# Nanobody variants against ThiS

The target is the thiamine biosynthesis protein ThiS from Alphaproteobacteria.

Target sequence: MTENKTLLAIRVNGKAAETQAVTISDLLAERGLDITRPGIAVAVNRKVVPRAAWPNTPLAPQDEIEIVQPFSGG

Starting nanobody, numbered sequentially: EVQLVESGGGLVQPGGSLTLSCAASGFTLSNFDKAWYRQAPGKKRELVAGVFASGTPYYMDSVKGRFTISRDNAKNSVYLQMNSLRAEDTAVYYCAAQDITDYVLLYWGQGTLVTVSS

Predicted starting complex, target first:
């Protein structure tokens, strides 16, 4: 059994969270976002991360993640 | 009462500039993600630019380098400076504010019309 799980303590949109995600892409998928859709923006520690970098941007302990997504009722 | 009120729309020639304003009352904008959307006739409403609650701005590719978003927390307001306007920027522009904690609260303004025409 390959063991690659790491539980990180981070903050997402001002709320404390724990995650097994390794990258921004993994975090978005874990949270149920369809990352192929337009209108999603992500910042890490107050720096915008472009979509092309999401698969290769690792998460670190205590990262402050901000996520904007299209609201379905809008 | 809770309101977002846009202003600053109008008729402008291609290459011109406009500044849109959005003022909030009844709640504090600094705790919200703030964004400008636009809707051209016959098209879906689309995200244009926004500012995270932290103050970090972001822009869609269609407007990068031409539009600048800023905020003034003391005036409970967000602004969109639009430069180098094109005919395809013609739309009703809406200000929106969304609560970042659970995404339940979403406020929209009434919209302000921007027409870019020769």

All structures and outcomes here are computed predictions, untested by experiment.

## CDR2 and the end of CDR3

Variant 1 changes the binder's F to H at position 52, S to Q at position 54 and D to Q at position 102. F52 covers target strand residues A41, V42, A43, E66, I67 and V68, S54 hydrogen-bonds to target R46 and E66, and D102 has no steady partner. Predicted binding is reduced. No reliable pose emerges, possibly because histidine is too polar for this largely hydrophobic patch.

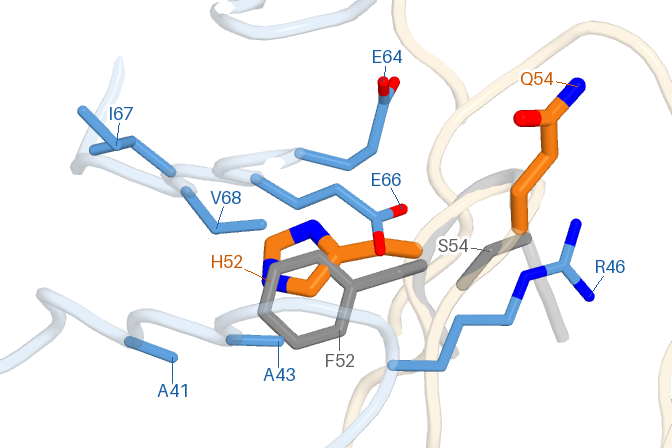
F to H at position 52 and S to Q at position 54, overlaid on the parent pose, with old side chains gray, new ones orange and target residues, including A41, R46 and E66, blue. Only one of the repeated predictions is pictured each time, with dashes for its possible hydrogen bonds; the text follows the consensus of the predictions, so the two can differ.

Variant 2 changes L to V at position 106, a CDR3 residue resting against target F71. The modelled interface improves, and this becomes the parent sequence. Valine keeps that contact, binder A35 also reaches F71, and binder W108 meets target G73 and hydrogen-bonds to the S72 backbone. The shorter side chain may let the target's tail settle closer.

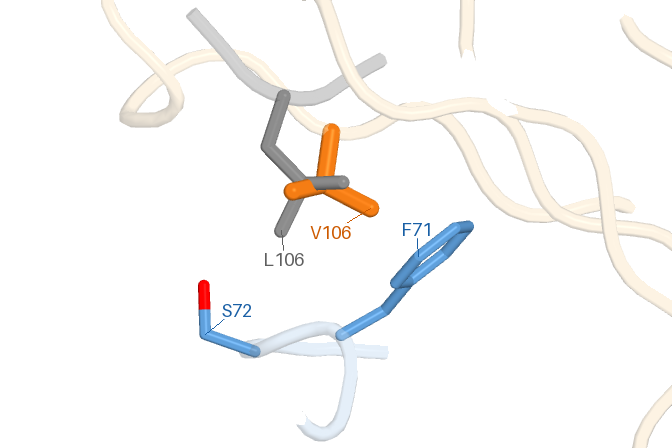
L to V at position 106, beside target F71 and S72.

Variant 3 combines S to M at position 54, T to V at position 56 and V to T at position 106. S54 touches target R46 and hydrogen-bonds to E66, T56 grazes both and V48, and V106 contacts target F71. It is predicted to bind far more tightly, and all three substitutions carry forward. M54 lies against target R46, E64 and E66, its backbone bonding to R46 and E66. V56 contacts target R46 and V48, T106 keeps F71, and the binder's A53 and I100 backbones gain bonds to target E66 and N13, respectively. Nonpolar packing along the stems of charged side chains plausibly contributes.

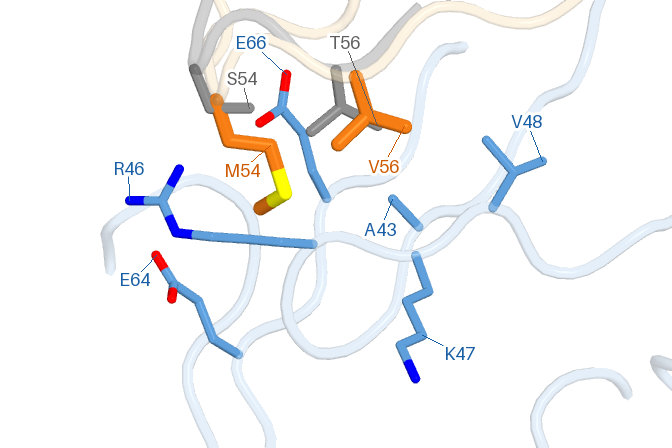
S to M at position 54 and T to V at position 56, near target R46, V48, E64 and E66.

Variant 4 makes F to R at position 52, M to S at position 54 and I to V at position 100. F52 covers the target strands, M54 lies along R46, E64 and E66, and I100 contacts target N13. The modelled interface deteriorates sharply. Docking becomes uncertain, perhaps because a charge enters the hydrophobic patch while methionine's packing disappears.

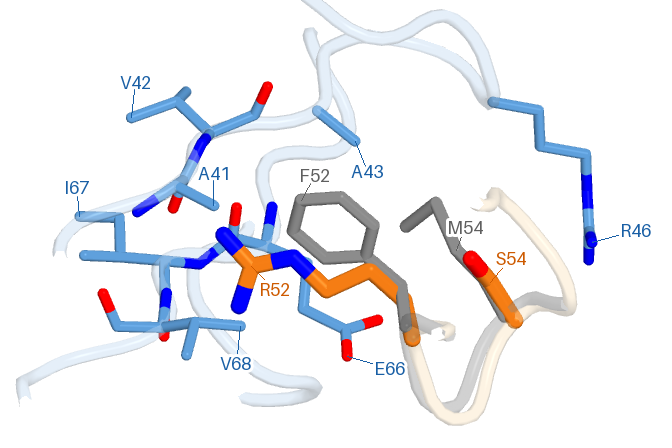
F to R at position 52 and M to S at position 54, overlaid on the parent pose near target A41, R46 and E66.

Variant 5 carries F to S at position 52, P to N at position 57 and A to S at position 96. F52 sits on the strand patch, P57 brushes target V48, and A96 touches target F71. Together they are expected to hurt greatly. The binder has no dependable placement, which may reflect three nonpolar residues turning polar.

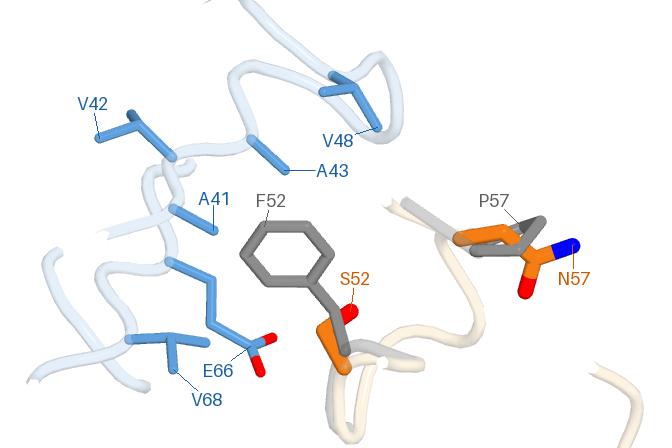
F to S at position 52 and P to N at position 57, overlaid on the parent pose near target A41, V48 and V68.

## CDR1 and the neighbouring loops

Variant 6 changes only D to H at position 33, where the CDR1 aspartate contacts target V68 and F71 and sits near the similarly charged E66. Predicted binding is much reduced. Histidine touches only V68, and binder R45 loses its hydrogen bond to the target G73 backbone. In this setting, relieving the repulsion apparently does not pay for a histidine without polar partners.

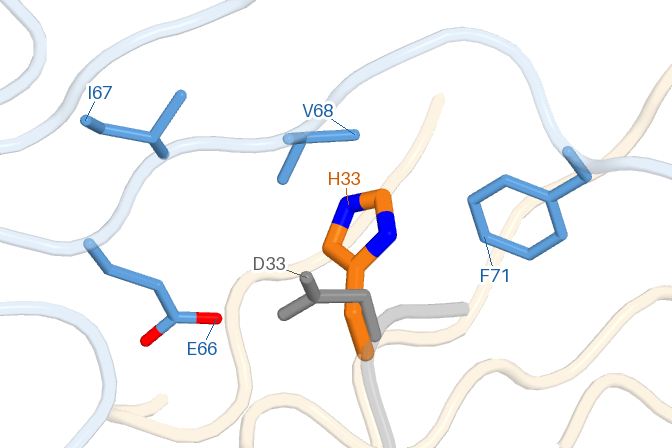
D to H at position 33, beside target E66, I67, V68 and F71.

Variant 7 introduces A to T at position 53, P to V at position 57 and Y to F at position 58. The A53 backbone bonds to target E66, P57 skims target V48, and Y58 lies over target A41, V48 and V68. The variant is predicted to bind far more weakly. No convincing complex forms; a reshaped CDR2 or the missing hydroxyl could be responsible.

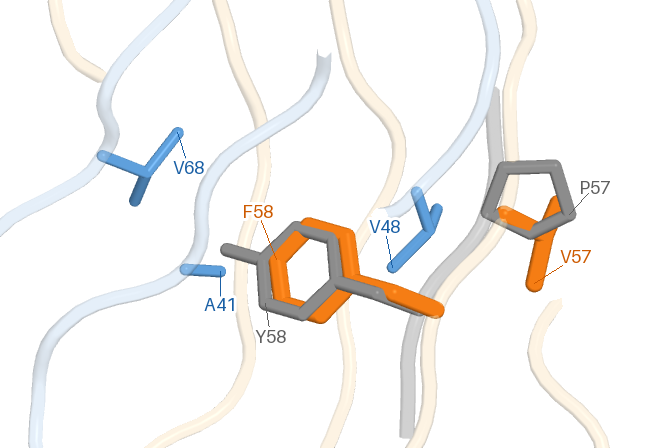
Y to F at position 58 and P to V at position 57, near target A41, V48 and V68.

Variant 8 has F to M at position 52, Y to R at position 58 and I to Y at position 100. Both original rings contact target A41 and V68, while I100 meets target N13. The modelled interface deteriorates severely. The pose is unresolved, plausibly because the hydrophobic patch loses both aromatic partners.

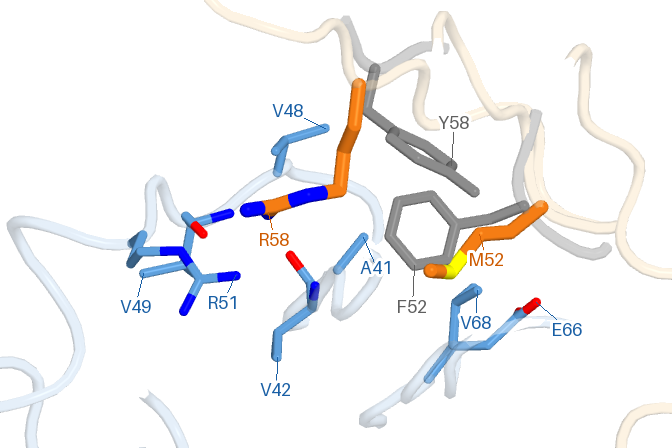
F to M at position 52 and Y to R at position 58, overlaid on the parent pose near target A41, V48 and V68.

Variant 9 brings M to K at position 54, A to Y at position 97 and I to M at position 100. M54 contacts target R46, E64 and E66, A97 scarcely reaches target F71, and I100 touches target N13. Predicted binding falls steeply. Without a reliable pose, lysine repelling target R46 and tyrosine crowding CDR3 are only possibilities.

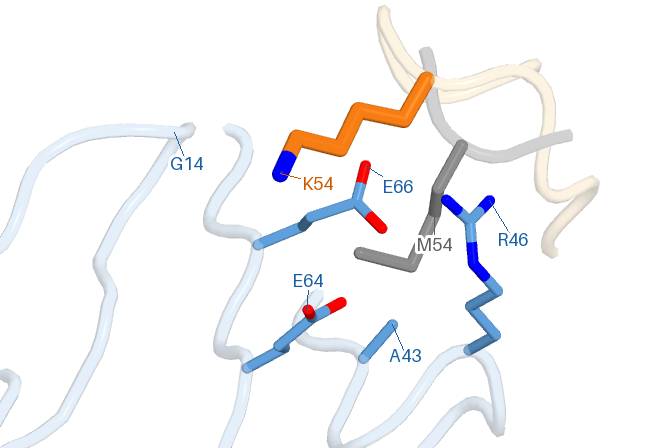
M to K at position 54, near target R46, E64 and E66.

Variant 10 joins Y to F at position 58, Q to Y at position 98 and Y to S at position 103. Y58 covers target A41, V48 and V68, and Q98 touches target F71. Y103 contacts target Q69 and hydrogen-bonds to N13 and the I67 backbone. The combination is expected to hurt badly. Placement is uncertain and the cause unclear, though both variants containing F58 fare poorly.

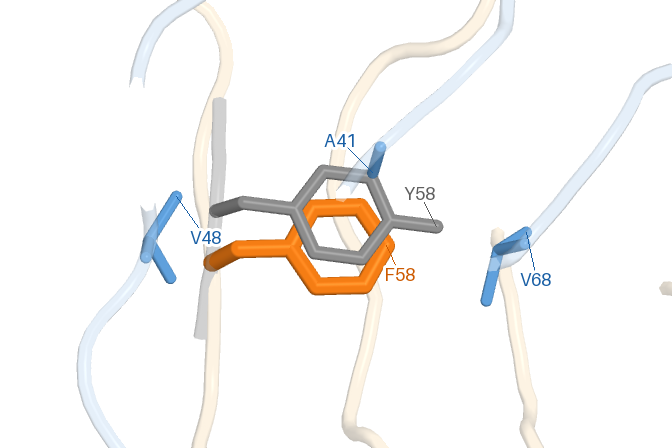
Y to F at position 58, beside target A41, V48 and V68.

Variant 11 combines D to H at position 33, I to Q at position 100 and Y to P at position 103. D33 lies by target E66, V68 and F71, I100 contacts target N13, and Y103 bonds to N13 and the I67 backbone. Predicted binding is improved, making this the parent sequence. H33 takes over both of tyrosine's hydrogen bonds and touches target E66 and V68. Q100 retains the N13 contacts, P103 rests on target Q69, and binder Q98 gains packing and a bond to Q69's backbone, although M54 loses its bond to target R46. Since histidine alone fares poorly, removing Y103 probably frees polar partners for it, though Q100 may also contribute.

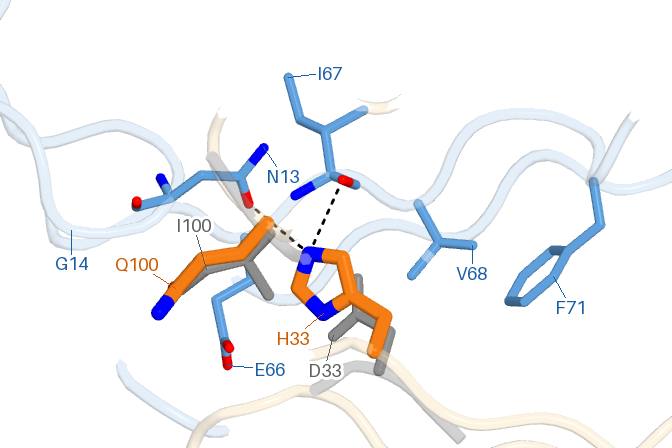
D to H at position 33 and I to Q at position 100, near target N13, E66, I67 and V68.

## Around target V48 and F71

Variant 12 makes V to E at position 56, Y to H at position 58 and A to R at position 96. V56 touches target R46, Y58 spans target A41, V48 and V68, and A96 meets target F71. Much weaker binding is predicted. No pose is trustworthy; polar or charged groups may fit these packing sites poorly.

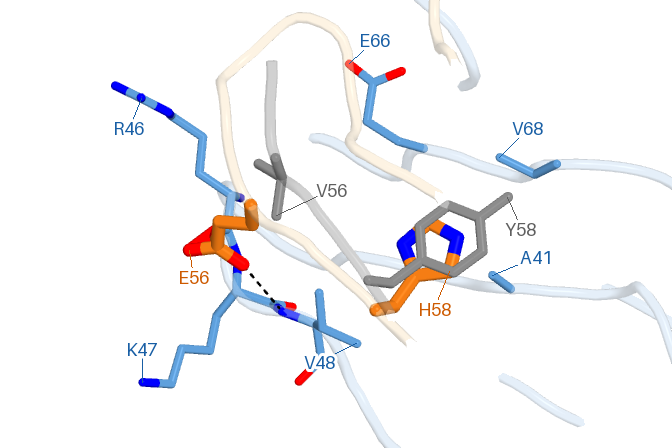
Y to H at position 58 and V to E at position 56, near target A41, R46, V48 and V68.

Variant 13 changes A to L at position 97, which only brushes target F71. The modelled interface deteriorates. Leucine adds no real packing. Binder H33 trades its bond to target N13 for one to E66, T106 gains target S72, and binder R45 releases target G73. The added bulk seems to act indirectly, by shifting other contacts.

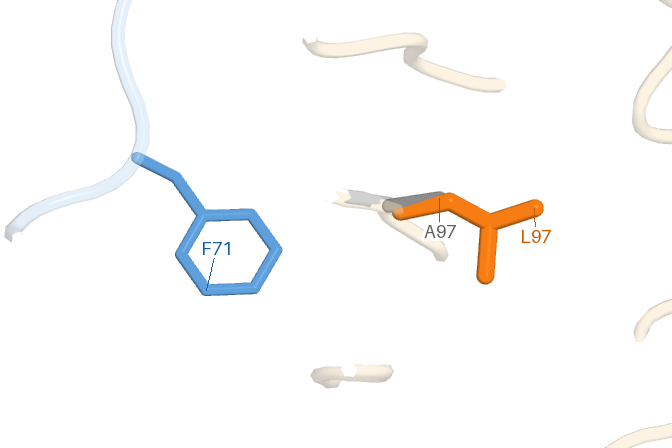
A to L at position 97, beside target F71.

Variant 14 carries P to V at position 57, Y to W at position 58 and Q to T at position 100. P57 grazes target V48, Y58 covers target A41, V48 and V68, and Q100 contacts target N13. Predicted binding is greatly reduced. All three replacements keep those contacts, and only binder T101's packing against target K15 disappears, which hardly explains so large a drop.

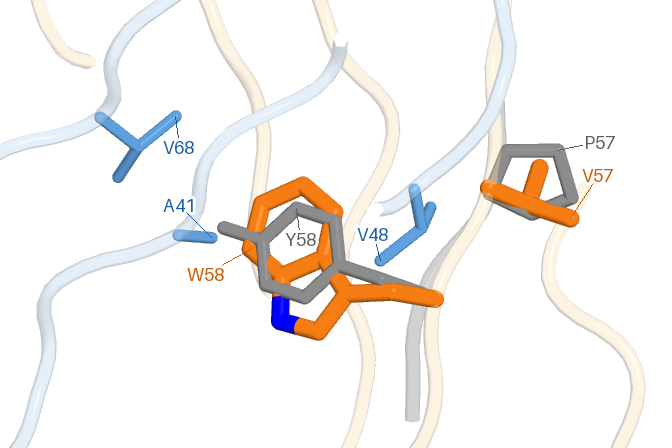
Y to W at position 58 and P to V at position 57, near target A41, V48 and V68.

Variant 15 changes K to E at position 34, a CDR1 residue in marginal contact with target F71. Predicted binding is essentially unchanged, and the parent sequence keeps lysine. Glutamate is equally peripheral, which probably explains why reversing the charge matters little.

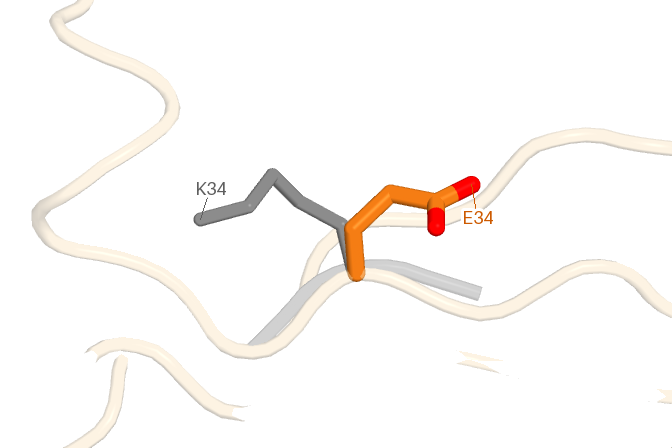
K to E at position 34, with no target residue near enough to draw.

Variant 16 changes V to W at position 56, which leans on target R46. This is expected to hurt substantially. Tryptophan still touches R46, but binder H33 loses its bond to target N13 and its E66 packing, and the A53 backbone releases target E66. The large ring likely pushes the binder out of register.

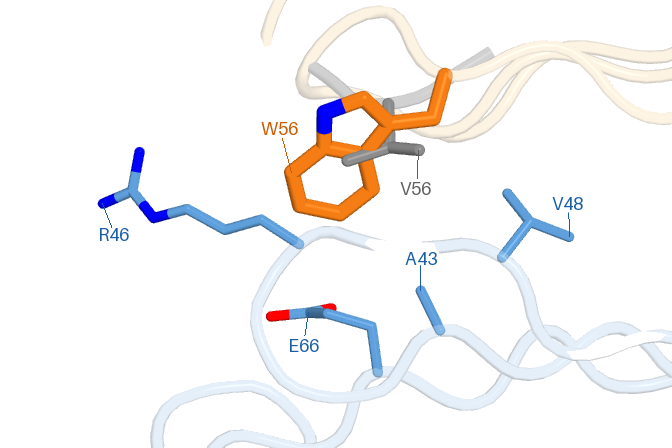
V to W at position 56, beside target A43, R46, V48 and E66.

## Along the target's C-terminal strand and tail

Variant 17 changes Q to L at position 98, where glutamine contacts target Q69 and F71 and hydrogen-bonds to the Q69 backbone. The modelled interface deteriorates markedly. Leucine merely skims target V68, H33 loses both hydrogen bonds, and A35 loses target F71. Binder Q100 picks up target V68 and the Q69 backbone, and M54 regains its bond to target R46, without compensating. The Q98 amide appears to hold this region in place.

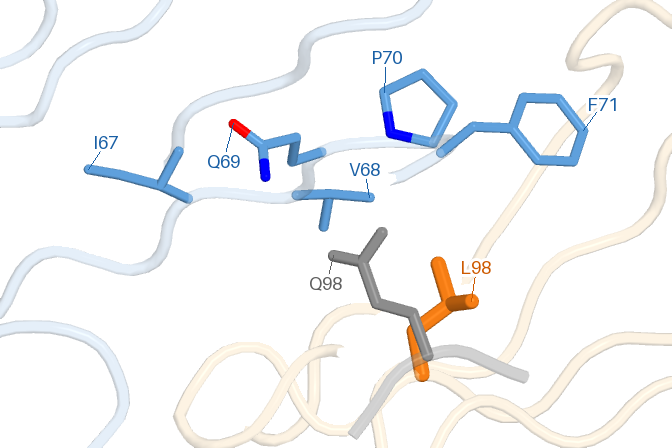
Q to L at position 98, near target V68, Q69 and F71.

Variant 18 combines H to W at position 33, F to M at position 52 and T to K at position 106. H33 bonds to target N13 and the I67 backbone, F52 covers the strand patch, and T106 touches target F71. It is predicted to bind much more weakly. M52 keeps phenylalanine's partners, W33 bonds instead to target E66, K106 moves to target S72, and Q98 loses target Q69. The disrupted hydrogen bonds may outweigh the new contacts, but no substitution is isolated.

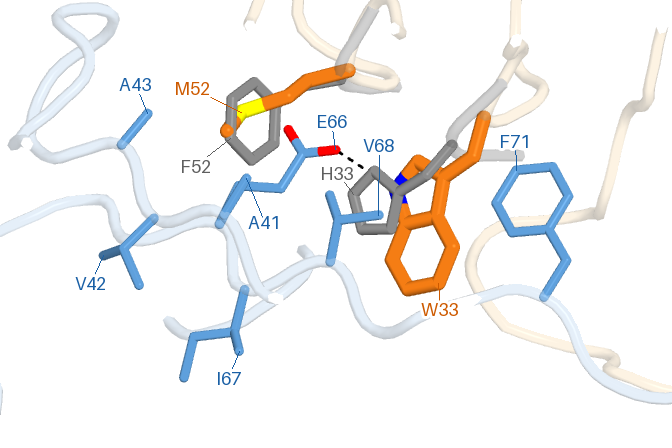
F to M at position 52 and H to W at position 33, near target A41, E66, V68 and F71.

## The whole interface

Variant 11 is the best overall, predicted to bind far more tightly than the start. It differs by H33, M54, V56, Q100, P103 and T106.

Final sequence: EVQLVESGGGLVQPGGSLTLSCAASGFTLSNFHKAWYRQAPGKKRELVAGVFAMGVPYYMDSVKGRFTISRDNAKNSVYLQMNSLRAEDTAVYYCAAQDQTDPVLTYWGQGTLVTVSS

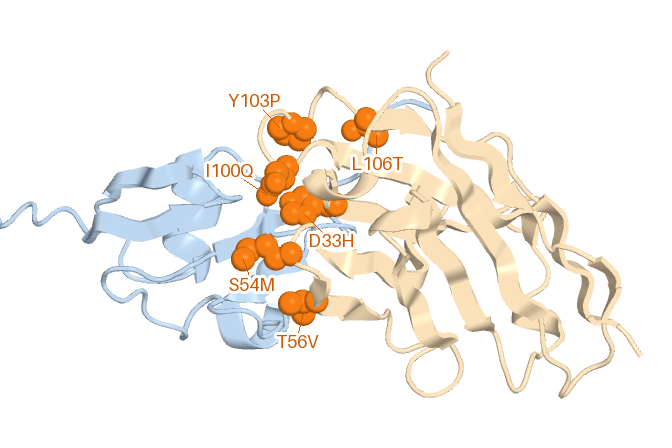
The final complex, with target pale blue, binder pale orange and side chains differing from the start as orange spheres.

The predictions favor aromatic F52 and Y58 over the target's hydrophobic A41 and V68 patch, although neither is substituted alone. Beside them, they favor nonpolar M54 and compact V56 against target R46.

Polar backbone recognition comes from binder H33 and Q98, which bond to target I67 and Q69. H33 also reaches target N13, and is favored with Q100 and P103 but not with I100 and Y103. Target F71 sits among binder A35, Y37, A96 and W108, with a small branched residue, valine or threonine, favored at position 106.

The predictions argue against bulk at binder positions 56 and 97, leucine in place of the amide at 98 and, less directly, polar or charged replacements for the CDR2 rings.